Researcher: The target is an AraC family transcriptional regulator from the PVC group.

Target sequence: MKTQEIPAAVAIALDHFEHHLADPITPTSLAKSAGISPLRFARLMKRFFGLTPSQYIAKNRIAAASVLLRETDQPVTDIAMSCGYYDHSAFTRAFRKIAGVSPTQFRERQGASRR

Starting antibody Fv: VH: QVQLVQSGAEVKKPGASVKVSCKASGYTFSDAPISWVRQAPGQGLEWMGVIAAGLGSLYAQKLQGRVTMTTDTSTSTAYMELRSLRSDDTAVYYCARLGDDILDVWGQGTTVTVSS VL: DIQMTQSPSSLSASVGDRVTITCRASEDIYDLLSWYQQKPGKAPKLLIYAADKLQTGVPSRFSGSGSGTDFTLTISSLQPEDFATYYCQQDLSPLTFGQGTKLEIK

In silico complex, binder last:
């Protein structure tokens, strides 16, 4: 963020979320904890990231899951839980929506690509 | 009736540390971060950093490595510790509540004097 | 860091005068600007937030305007209690203050 600053409360909230992906964090709980109204939080997220708070949360969780799928042999269900998804079906839907393939397919393609 | 009450004045020698407390009342402590701002004699306001209970902290780059901010939610109290004090750390230190990105309630200030 | 430059550094004025204090940000801060009043020996007091919104309990003779990089605090008719130092502050991280404007009685 050195070339584009964001409000301090937003920065704290997002840094916390990024280091606690497994926690039951929602856009509302995150805004409240940072002392910002949900409406203002959504406006600031849109302005500085071009995303809704929900989109930001999902993208970061799936990005972290993608790293674990590439770098570890952990079961997909364990990866889902460590990234804040406690329902495997919800994780697979979110992963497919953002990554374009299922978590299993993603891992298989990464293995084939690396030969 | 929202109020921030700070600990009393401190006199320190160079190289020492100081820890200032800020007790909040009249609102739910974890609902808003606490920011710390200092003011050297005859000078303007300098932001030091901010802490949100249960989330984390951000520090001004100039102070990174010398400052630690903590909270005790059970007593609704924020703390700011500044280490390796220098004479140019002589200032009034304020805590202020950061609600919706504004510093809307301020503590009374704590004078810290650093002299040899 | 976003630098905030206030102008003037000081001014003298009489009760009843209209005064204007300006604040310039080194980068676009949108409407994320606050104004504070500070009297000697006291903590700062919030006057204006979001560039132009009046804090509860602040007299309507205070007003703010601007967006982007250029901002103005106006006091439409000075009262004796308005002689103080005024600071602008941008609320992006890291928060930075202007250097202050001291308003003195002429």
């Amino acid at each position: 963020m050195k070339t584009q600053e964001i409000p301090a409360a937003v920065a704290i909230a997002l840094d916390h979320f990024e280091h606690h992906l497994a926690d039951p964090i929602t856009p509302t709980s995150l805004a409240k904890s940072a002392g910002i109204s949900p409406l203002r939080f959504a406006r600031l997220m849109k302005r500085f990231f071009g995303l809704t708070p929900s989109q930001y949360i999902a993208k970061n969780r799936i990005a972290a899951a993608s790293v674990l799928l590439r770098e570890t042999d952990q079961p997909v269900t364990d990866i889902a839980m460590s990234c804040g998804y406690y329902d495997h079906s919800a994780f697979t839907r979110a992963f497919r929506k953002i990554a374009g393939v299922s978590p299993t397919q993603f891992r298989e393609r990464q293995g084939a690509s690396r030969r | 009736q929202v109020q921030l009450v700070q600990s009393g004045a401190e006199v320190k020698k160079p190289g020492a540390s100081v820890k200032v407390s800020c007790k909040a009342s009249g609102y739910t402590f974890s609902d808003a971060p606490i920011s710390w701002v200092r003011q050297a004699p005859g000078q303007g306001l300098e932001w030091m950093g901010v802490i949100a209970a249960g989330l984390g902290s951000l520090y001004a780059q100039k102070l990174q490595g010398r400052v630690t901010m903590t909270t005790d939610t059970s007593t609704s109290t924020a703390y700011m510790e500044l280490r390796s004090l220098r004479s140019d750390d002589t200032a009034v230190y304020y805590c202020a509540r950061l609600g919706d990105d504004i510093l809307d309630v301020w503590g009374q200030g704590t004078t810290v004097t650093v002299s040899s | 860091d976003i630098q905030m430059t206030q102008s003037p550094s000081s001014l003298s004025a009489s009760v009843g005068d209209r005064v204007t204090i300006t604040c310039r940000a080194s980068e676009d801060i949108y409407d994320l600007l606050s104004w504070y009043q500070q009297k000697p020996g006291k903590a700062p007091k919030l006057l204006i937030y979001a560039a132009d919104k009046l804090q509860t309990g602040v007299p309507s003779r205070f007003s703010g305007s601007g967006s982007g990089t250029d901002f103005t605090l106006t006091i439409s008719s000075l009262q004796p209690e308005d002689f103080a130092t005024y600071y602008c502050q941008q609320d992006l991280s890291p928060l930075t203050f202007g250097q202050g404007t001291k308003l003195e009685i002429k």

Modeller: Nothing here comes from an assay, as all structures and effects on binding are computed.

Researcher: With each chain numbered sequentially, the first candidate changes VL leucine 32 to methionine, in CDR-L1. How does it fare?

Modeller: It is a better predicted binder and becomes the current lead. The leucine rests against the target's Phe48. Methionine keeps that contact and also reaches Pro7, Leu44 and Arg47 of the target. Its longer, unbranched side chain probably adapts more easily to this largely nonpolar patch.

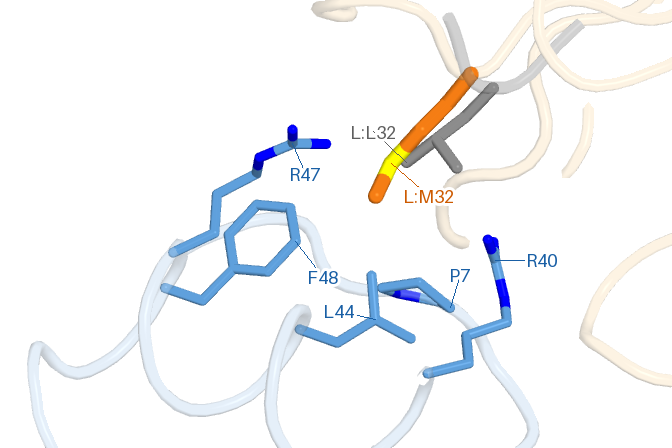
VL leucine 32 to methionine beside target Pro7, Arg40, Leu44, Arg47 and Phe48, with the old side chain gray, the new one orange and the target's residues blue. Throughout, dashed lines are the polar contacts of just the one model drawn; only those that persist from model to model count as bonds in the text.

Researcher: What about VH leucine 58 to glutamine, in CDR-H2?

Modeller: The modelled interface deteriorates sharply, so the leucine stays. It lies against Ala8 and Ile12 on a target helix, whereas the glutamine candidate has no reliable placement on the target. Neither of those side chains can hydrogen bond to an amide, so the likely cost is putting a polar group on a hydrophobic surface.

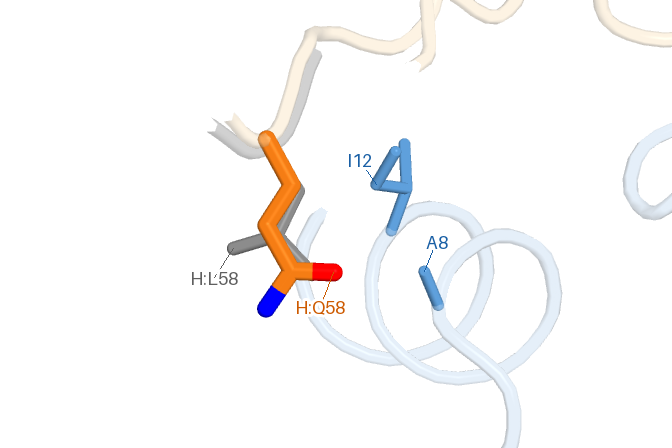
VH leucine 58 to glutamine, shown with target Ala8 and Ile12.

Researcher: In the same loop, what does VH glycine 54 to lysine do?

Modeller: That replacement is predicted to be helpful, and it is carried into the current lead. Glycine only grazes the target's His16, while lysine settles against target Ser33. Next door, VH Leu55 adds a contact with target Ala13 and shows a backbone hydrogen bond to His16. There are losses too: a salt bridge from VL Asp31 to target Arg47, and the contact of VL Met32 with target Leu44. The lysine forms no salt bridge itself, so the gain may come from added packing and a better seated loop.

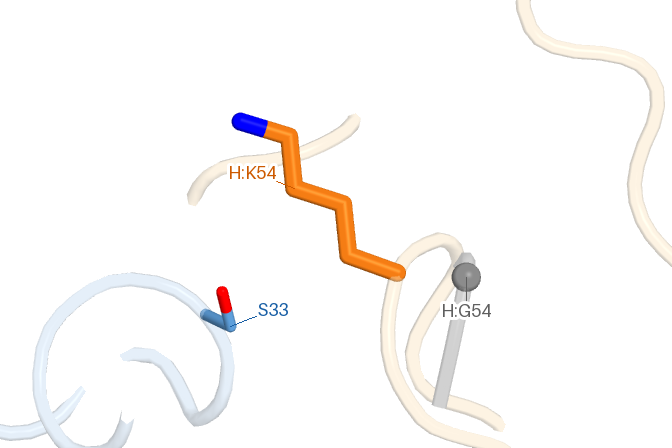
VH glycine 54 to lysine, shown with target Ser33.

Researcher: How does VH aspartate 100 to leucine turn out, in CDR-H3?

Modeller: It gives a much poorer predicted binder and is dropped. VH Asp100 makes a backbone-to-backbone hydrogen bond with target Gly35, bonds to the backbone of target Ser37, and both packs against target Arg40 and forms a backbone hydrogen bond with it. Leucine trades all that for contact with target Ile36. VH Asp101 also loses target Pro7 and VL Met32 loses target Arg47, although the VL Asp31 salt bridge returns. A hydrocarbon side chain cannot accept hydrogen bonds, and this site appears to need one that can.

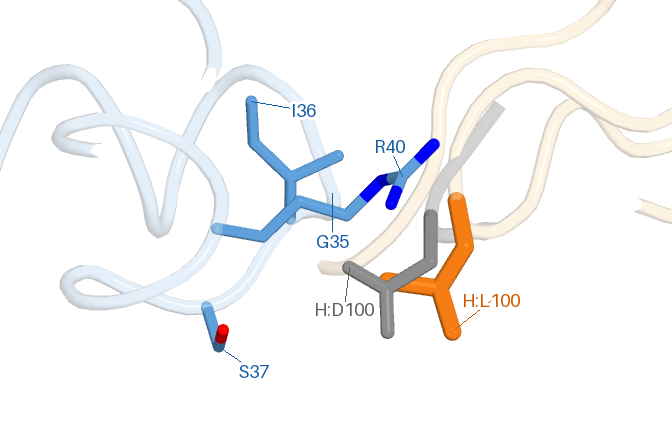
VH aspartate 100 to leucine, shown with target Gly35, Ile36, Ser37 and Arg40.

Researcher: Nearby in CDR-H3, what follows from VH leucine 98 to tryptophan?

Modeller: This is computed to be strongly unfavorable, and the current lead stands. The leucine only brushes the target's Ala9 and Gly35, yet with tryptophan no dependable complex emerges. The large ring may crowd the interface or distort the loop, though the contacts cannot establish that.

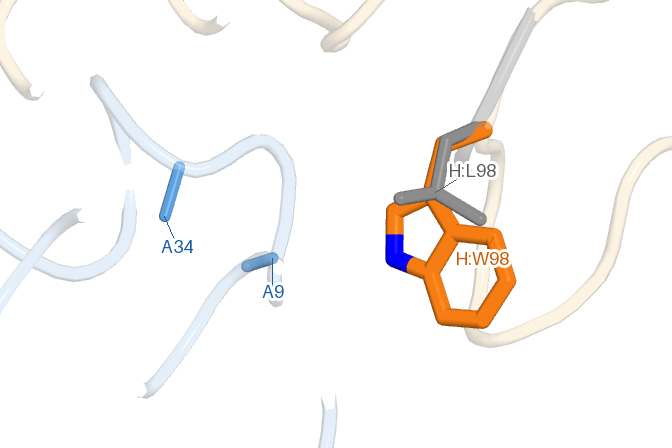
VH leucine 98 to tryptophan, with the candidate overlaid on the earlier design's pose and target Ala9 and Ala34 drawn.

Researcher: And VH leucine 98 to valine?

Modeller: Valine is also predicted to be very harmful, so it is discarded. Leucine's light touch on target Ala9 and Gly35 again gives way to an uncertain binding arrangement. Valine is smaller and branches closer to the backbone, so excess bulk cannot explain both results. Leucine's particular shape may support CDR-H3.

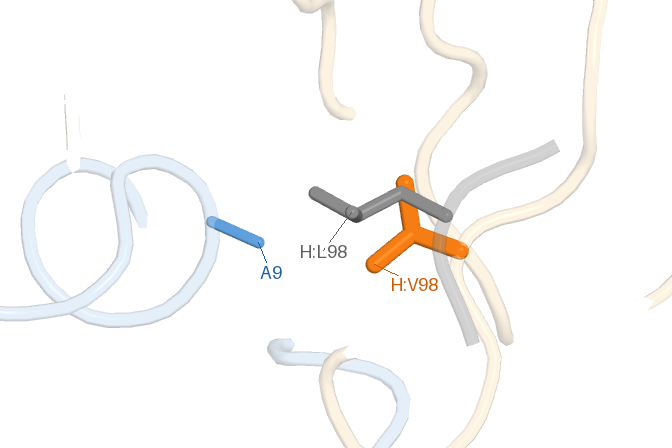
VH leucine 98 to valine, shown with target Ala9.

Researcher: What is the prediction for VH alanine 52 to phenylalanine, in CDR-H2?

Modeller: The modelled interface deteriorates badly, and alanine is retained. Alanine just skims the target's Ile12 and Ser33, while the ring presses on target Ala8, Ala9, Ile12 and Ala34. VL also recovers the Asp31 salt bridge and contacts from Met32 to target Pro7 and Leu44. However, VH Pro33 loses target Ala34, VH Val50 loses target Ile12, and VH Leu55 loses its hydrogen bond to target His16. The ring seems to win its own contacts by wedging its neighbours away.

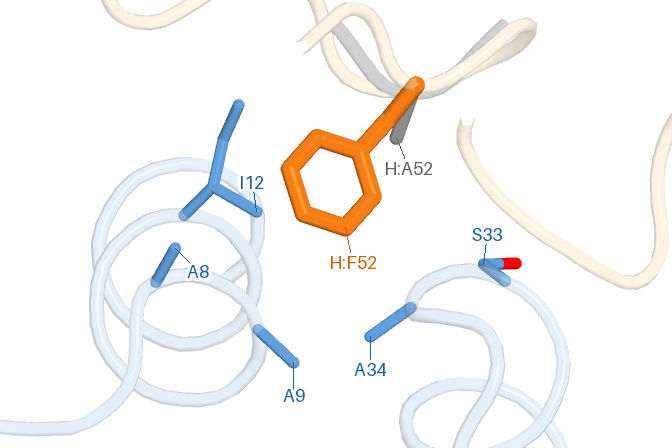
VH alanine 52 to phenylalanine, shown with target Ala8, Ala9, Ile12, Ser33 and Ala34.

Researcher: Over in CDR-L3, how does VL leucine 92 to glycine compare?

Modeller: It is a poorer predicted binder than the current lead and is set aside. The leucine nestles against the target's Ile6, Pro7 and Phe48, but glycine makes only glancing contact with target Glu5, Ile6 and Pro7. VL Tyr30 loses target Phe48 as well, and VL Met32 exchanges target Arg47 for Pro7. The returning VL Asp31 salt bridge does not make up the difference. Removing the side chain probably leaves a hole in the hydrophobic cluster around Phe48.

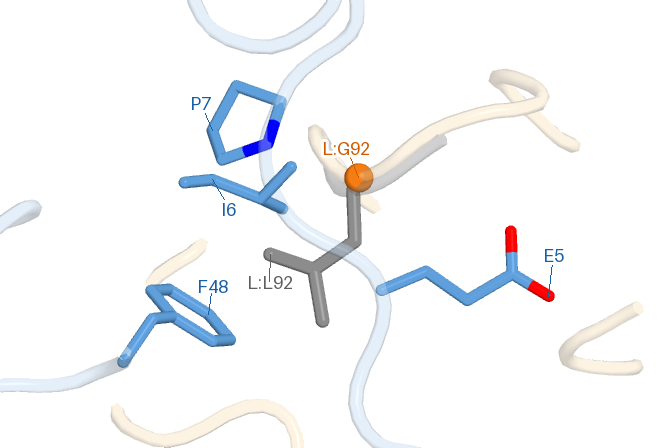
VL leucine 92 to glycine, shown with target Glu5, Ile6, Pro7 and Phe48.

Researcher: What happens with VH leucine 55 to phenylalanine, in CDR-H2?

Modeller: The replacement is computed to be highly unfavorable and is not kept. VH Leu55 fits among Ile12, Ala13, His16, Ser33 and Ala34 of the target, with a backbone hydrogen bond to His16. With phenylalanine, the antibody's position on the target becomes unreliable. Both residues are hydrophobic, which suggests a problem of shape: a broad, rigid ring may not fit between these helices.

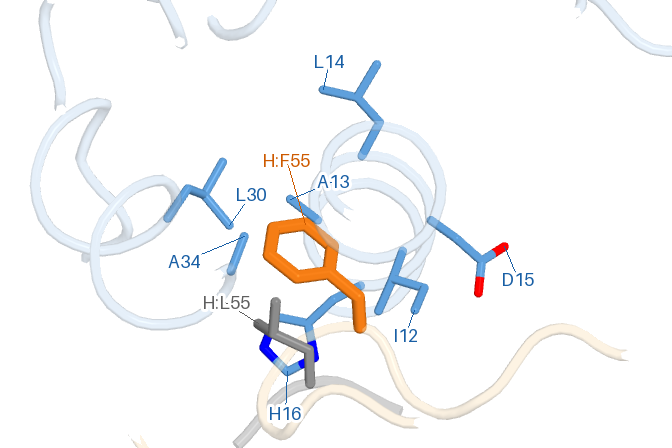
VH leucine 55 to phenylalanine, with the candidate overlaid on the earlier design's pose and target Ile12, Ala13, Leu14, Asp15, His16, Leu30 and Ala34 drawn.

Researcher: And VL tyrosine 30 to asparagine, in CDR-L1?

Modeller: That is predicted to be harmless but brings no clear gain, so the current lead keeps tyrosine. The ring lies against the target's Arg47 and Phe48. Asparagine holds only Arg47, and VL Met32 loses its own contact with that arginine. The aromatic ring appears dispensable, perhaps because VL Met32 and VL Leu92 still cover Phe48.

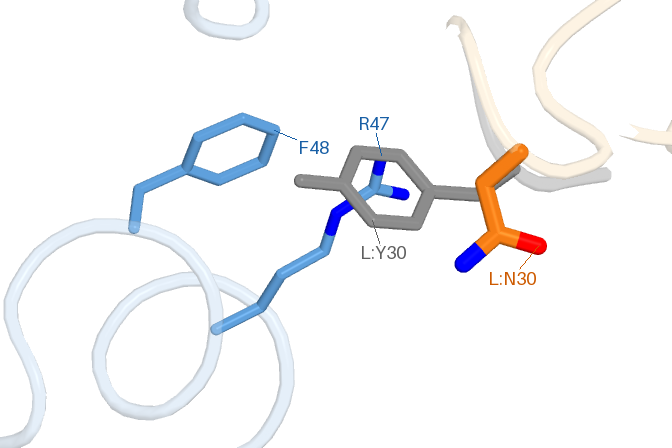
VL tyrosine 30 to asparagine, shown with target Arg47 and Phe48.

Researcher: Returning to CDR-L3, what comes of VL leucine 92 to tyrosine?

Modeller: A far poorer predicted binder results, and leucine remains. In place of its packing with target Ile6, Pro7 and Phe48, there is no trustworthy arrangement to inspect. Taken with the glycine candidate, this suggests a space that needs filling but suits a medium aliphatic side chain more than a large ring with a hydroxyl.

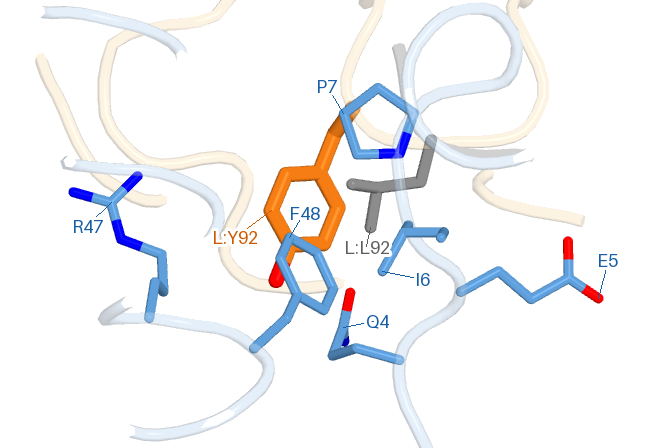
VL leucine 92 to tyrosine, shown with target Gln4, Glu5, Ile6, Pro7, Arg47 and Phe48.

Researcher: In that loop too, what about VL proline 94 to leucine?

Modeller: It is predicted to be severely harmful, so the current lead is unchanged. Proline has no consistent contact with the target, whereas leucine touches target Ala8 and makes a backbone-to-backbone hydrogen bond with target Ile6. Meanwhile VH Asp101 loses target Pro7, VL Ile2 loses target Glu5, and VL Tyr30 loses target Phe48. Proline restricts the backbone, so it may hold CDR-L3 in a shape that positions the target for these other contacts.

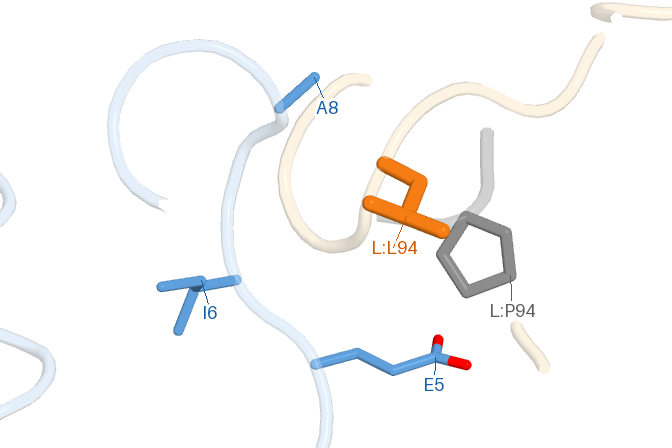
VL proline 94 to leucine, shown with target Glu5, Ile6 and Ala8.

Researcher: How does the model treat VH glycine 99 to leucine, in CDR-H3?

Modeller: The modelled interface improves, making this candidate the current lead. Glycine scarcely meets the target's Gly35, while leucine packs against it, with no contacts lost elsewhere. Since Gly35 has no side chain, its backbone is accessible, and leucine plausibly covers that surface beside the hydrogen bonds of VH Asp100.

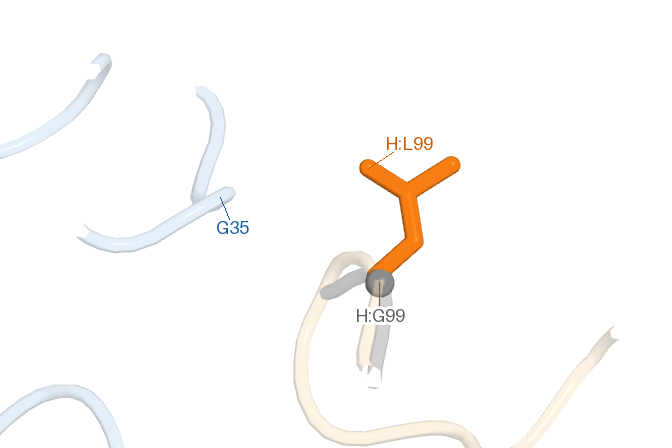
VH glycine 99 to leucine, shown with target Gly35.

Researcher: On that background, what does VH leucine 98 to asparagine give?

Modeller: It is computed to be unfavorable, and leucine is kept. Of leucine's faint contacts with target Ala9 and Gly35, asparagine retains only the latter, while VH Trp47 gains one with target Ala8. These small shifts explain little. Asparagine branches like leucine but is polar, so together with tryptophan and valine it suggests that both shape and hydrophobicity matter here.

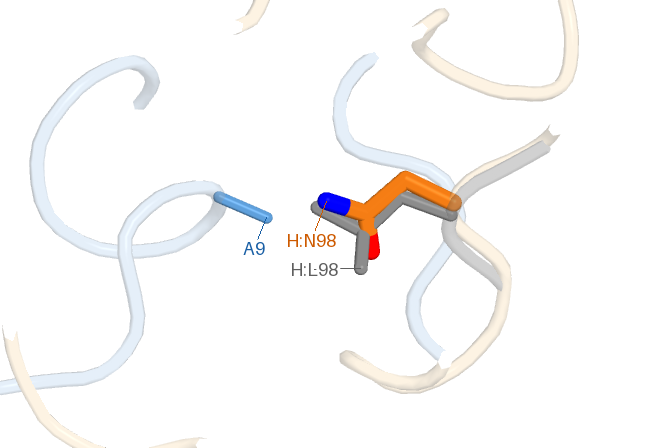
VH leucine 98 to asparagine, shown with target Ala9.

Researcher: What is the effect of VL aspartate 91 to serine, in CDR-L3?

Modeller: Predicted binding is essentially unchanged, and the replacement is not adopted. Either residue only skirts the target's Pro7 and Ala8, though with serine VH Asp101 stops packing against target Arg40. The negative charge at VL position 91 seems to contribute little.

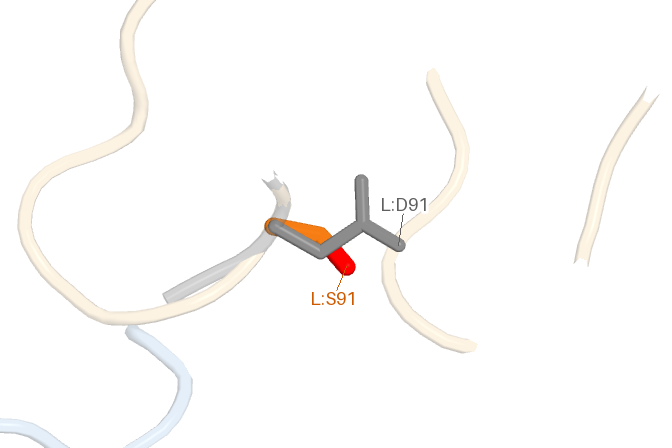
VL aspartate 91 to serine, with no target residue near enough to be drawn.

Researcher: And VH serine 30 to threonine, in CDR-H1?

Modeller: The modelled interface holds about level, so serine stays. Both side chains sit at the fringe of the target's Lys32 and Ser33. Threonine keeps the hydroxyl and adds a methyl group, which apparently finds nothing useful to pack against.

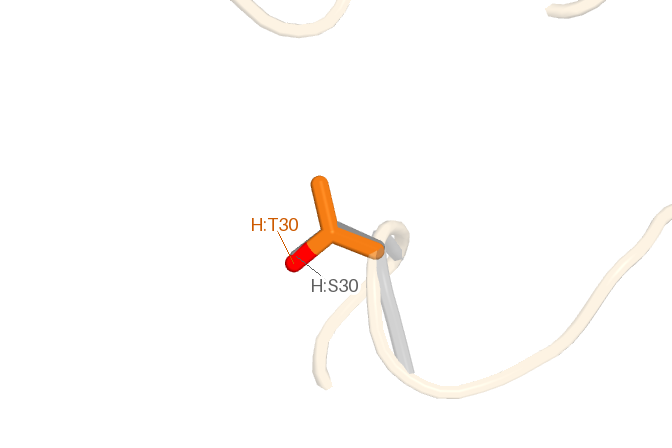
VH serine 30 to threonine, with no target residue near enough to be drawn.

Researcher: With VH Leu99 now beside it, how does VH aspartate 100 to leucine fare?

Modeller: Once again it is a much poorer predicted binder, and it is rejected. The aspartate hydrogen bonds with target Gly35, Ser37 and Arg40, and this time the leucine candidate has no convincing placement at all. A large penalty on both backgrounds supports reading VH Asp100 as a polar anchor.

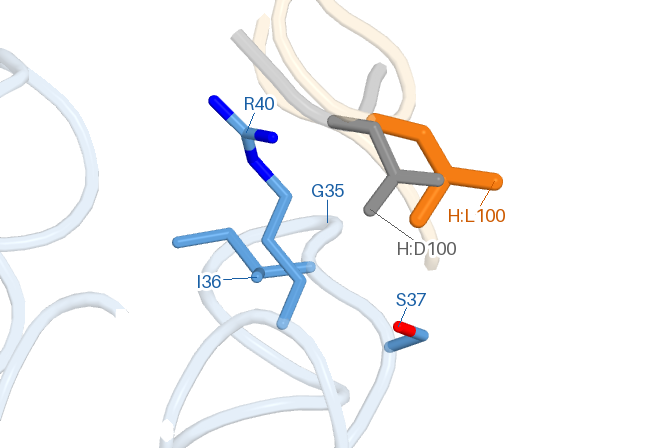
VH aspartate 100 to leucine, with the candidate overlaid on the earlier design's pose and target Gly35, Ile36, Ser37 and Arg40 drawn.

Researcher: Which design comes out best overall?

Modeller: It is the one combining VL leucine 32 to methionine, VH glycine 54 to lysine and VH glycine 99 to leucine. It is a far better predicted binder than the starting antibody, and its interface is modelled with confidence.

Final antibody Fv: VH: QVQLVQSGAEVKKPGASVKVSCKASGYTFSDAPISWVRQAPGQGLEWMGVIAAKLGSLYAQKLQGRVTMTTDTSTSTAYMELRSLRSDDTAVYYCARLLDDILDVWGQGTTVTVSS VL: DIQMTQSPSSLSASVGDRVTITCRASEDIYDMLSWYQQKPGKAPKLLIYAADKLQTGVPSRFSGSGSGTDFTLTISSLQPEDFATYYCQQDLSPLTFGQGTKLEIK

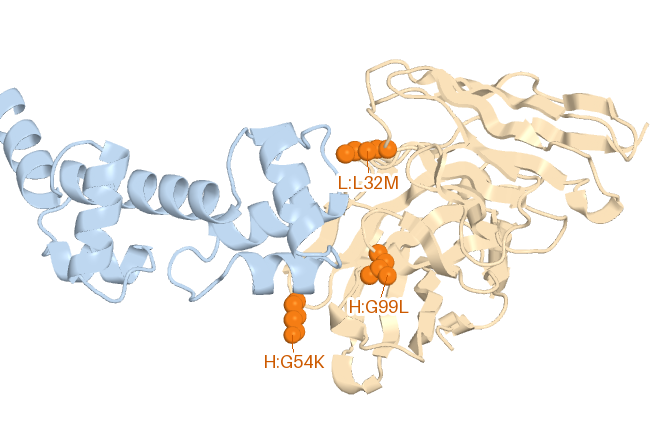
The whole final complex, with the target pale blue, the antibody pale orange and the side chains that differ from the start as orange spheres.

Researcher: So what does this target want from a binder?

Modeller: The predictions favor aliphatic side chains of the right size on two target patches. Around Ile12, that means leucines at VH positions 55 and 58, with a small residue at VH position 52. Around Pro7 and Phe48, it means VL Leu92 and a flexible VL Met32.

The target's stretch from Gly35 to Arg40 favors a hydrogen-bonding partner, supplied by VH Asp100. VH Asp101 adds a salt bridge to Arg40, and VL Ser93 bonds to the backbone of target Ile6, though neither is tested by replacement. Lysine at VH position 54 and leucine at VH position 99 are favored over glycine, packing on target Ser33 and Gly35 respectively.

The predictions also favor preserving VH Leu98 and VL Pro94 despite their scant contact with the target, while VH position 30 and VL positions 30 and 91 tolerate the changes tried. They argue against aromatic rings at VH positions 52, 55 and 98 or VL position 92, a polar amide at VH position 58, a hydrophobic substitute for VH Asp100, and new contacts that come at the expense of established ones.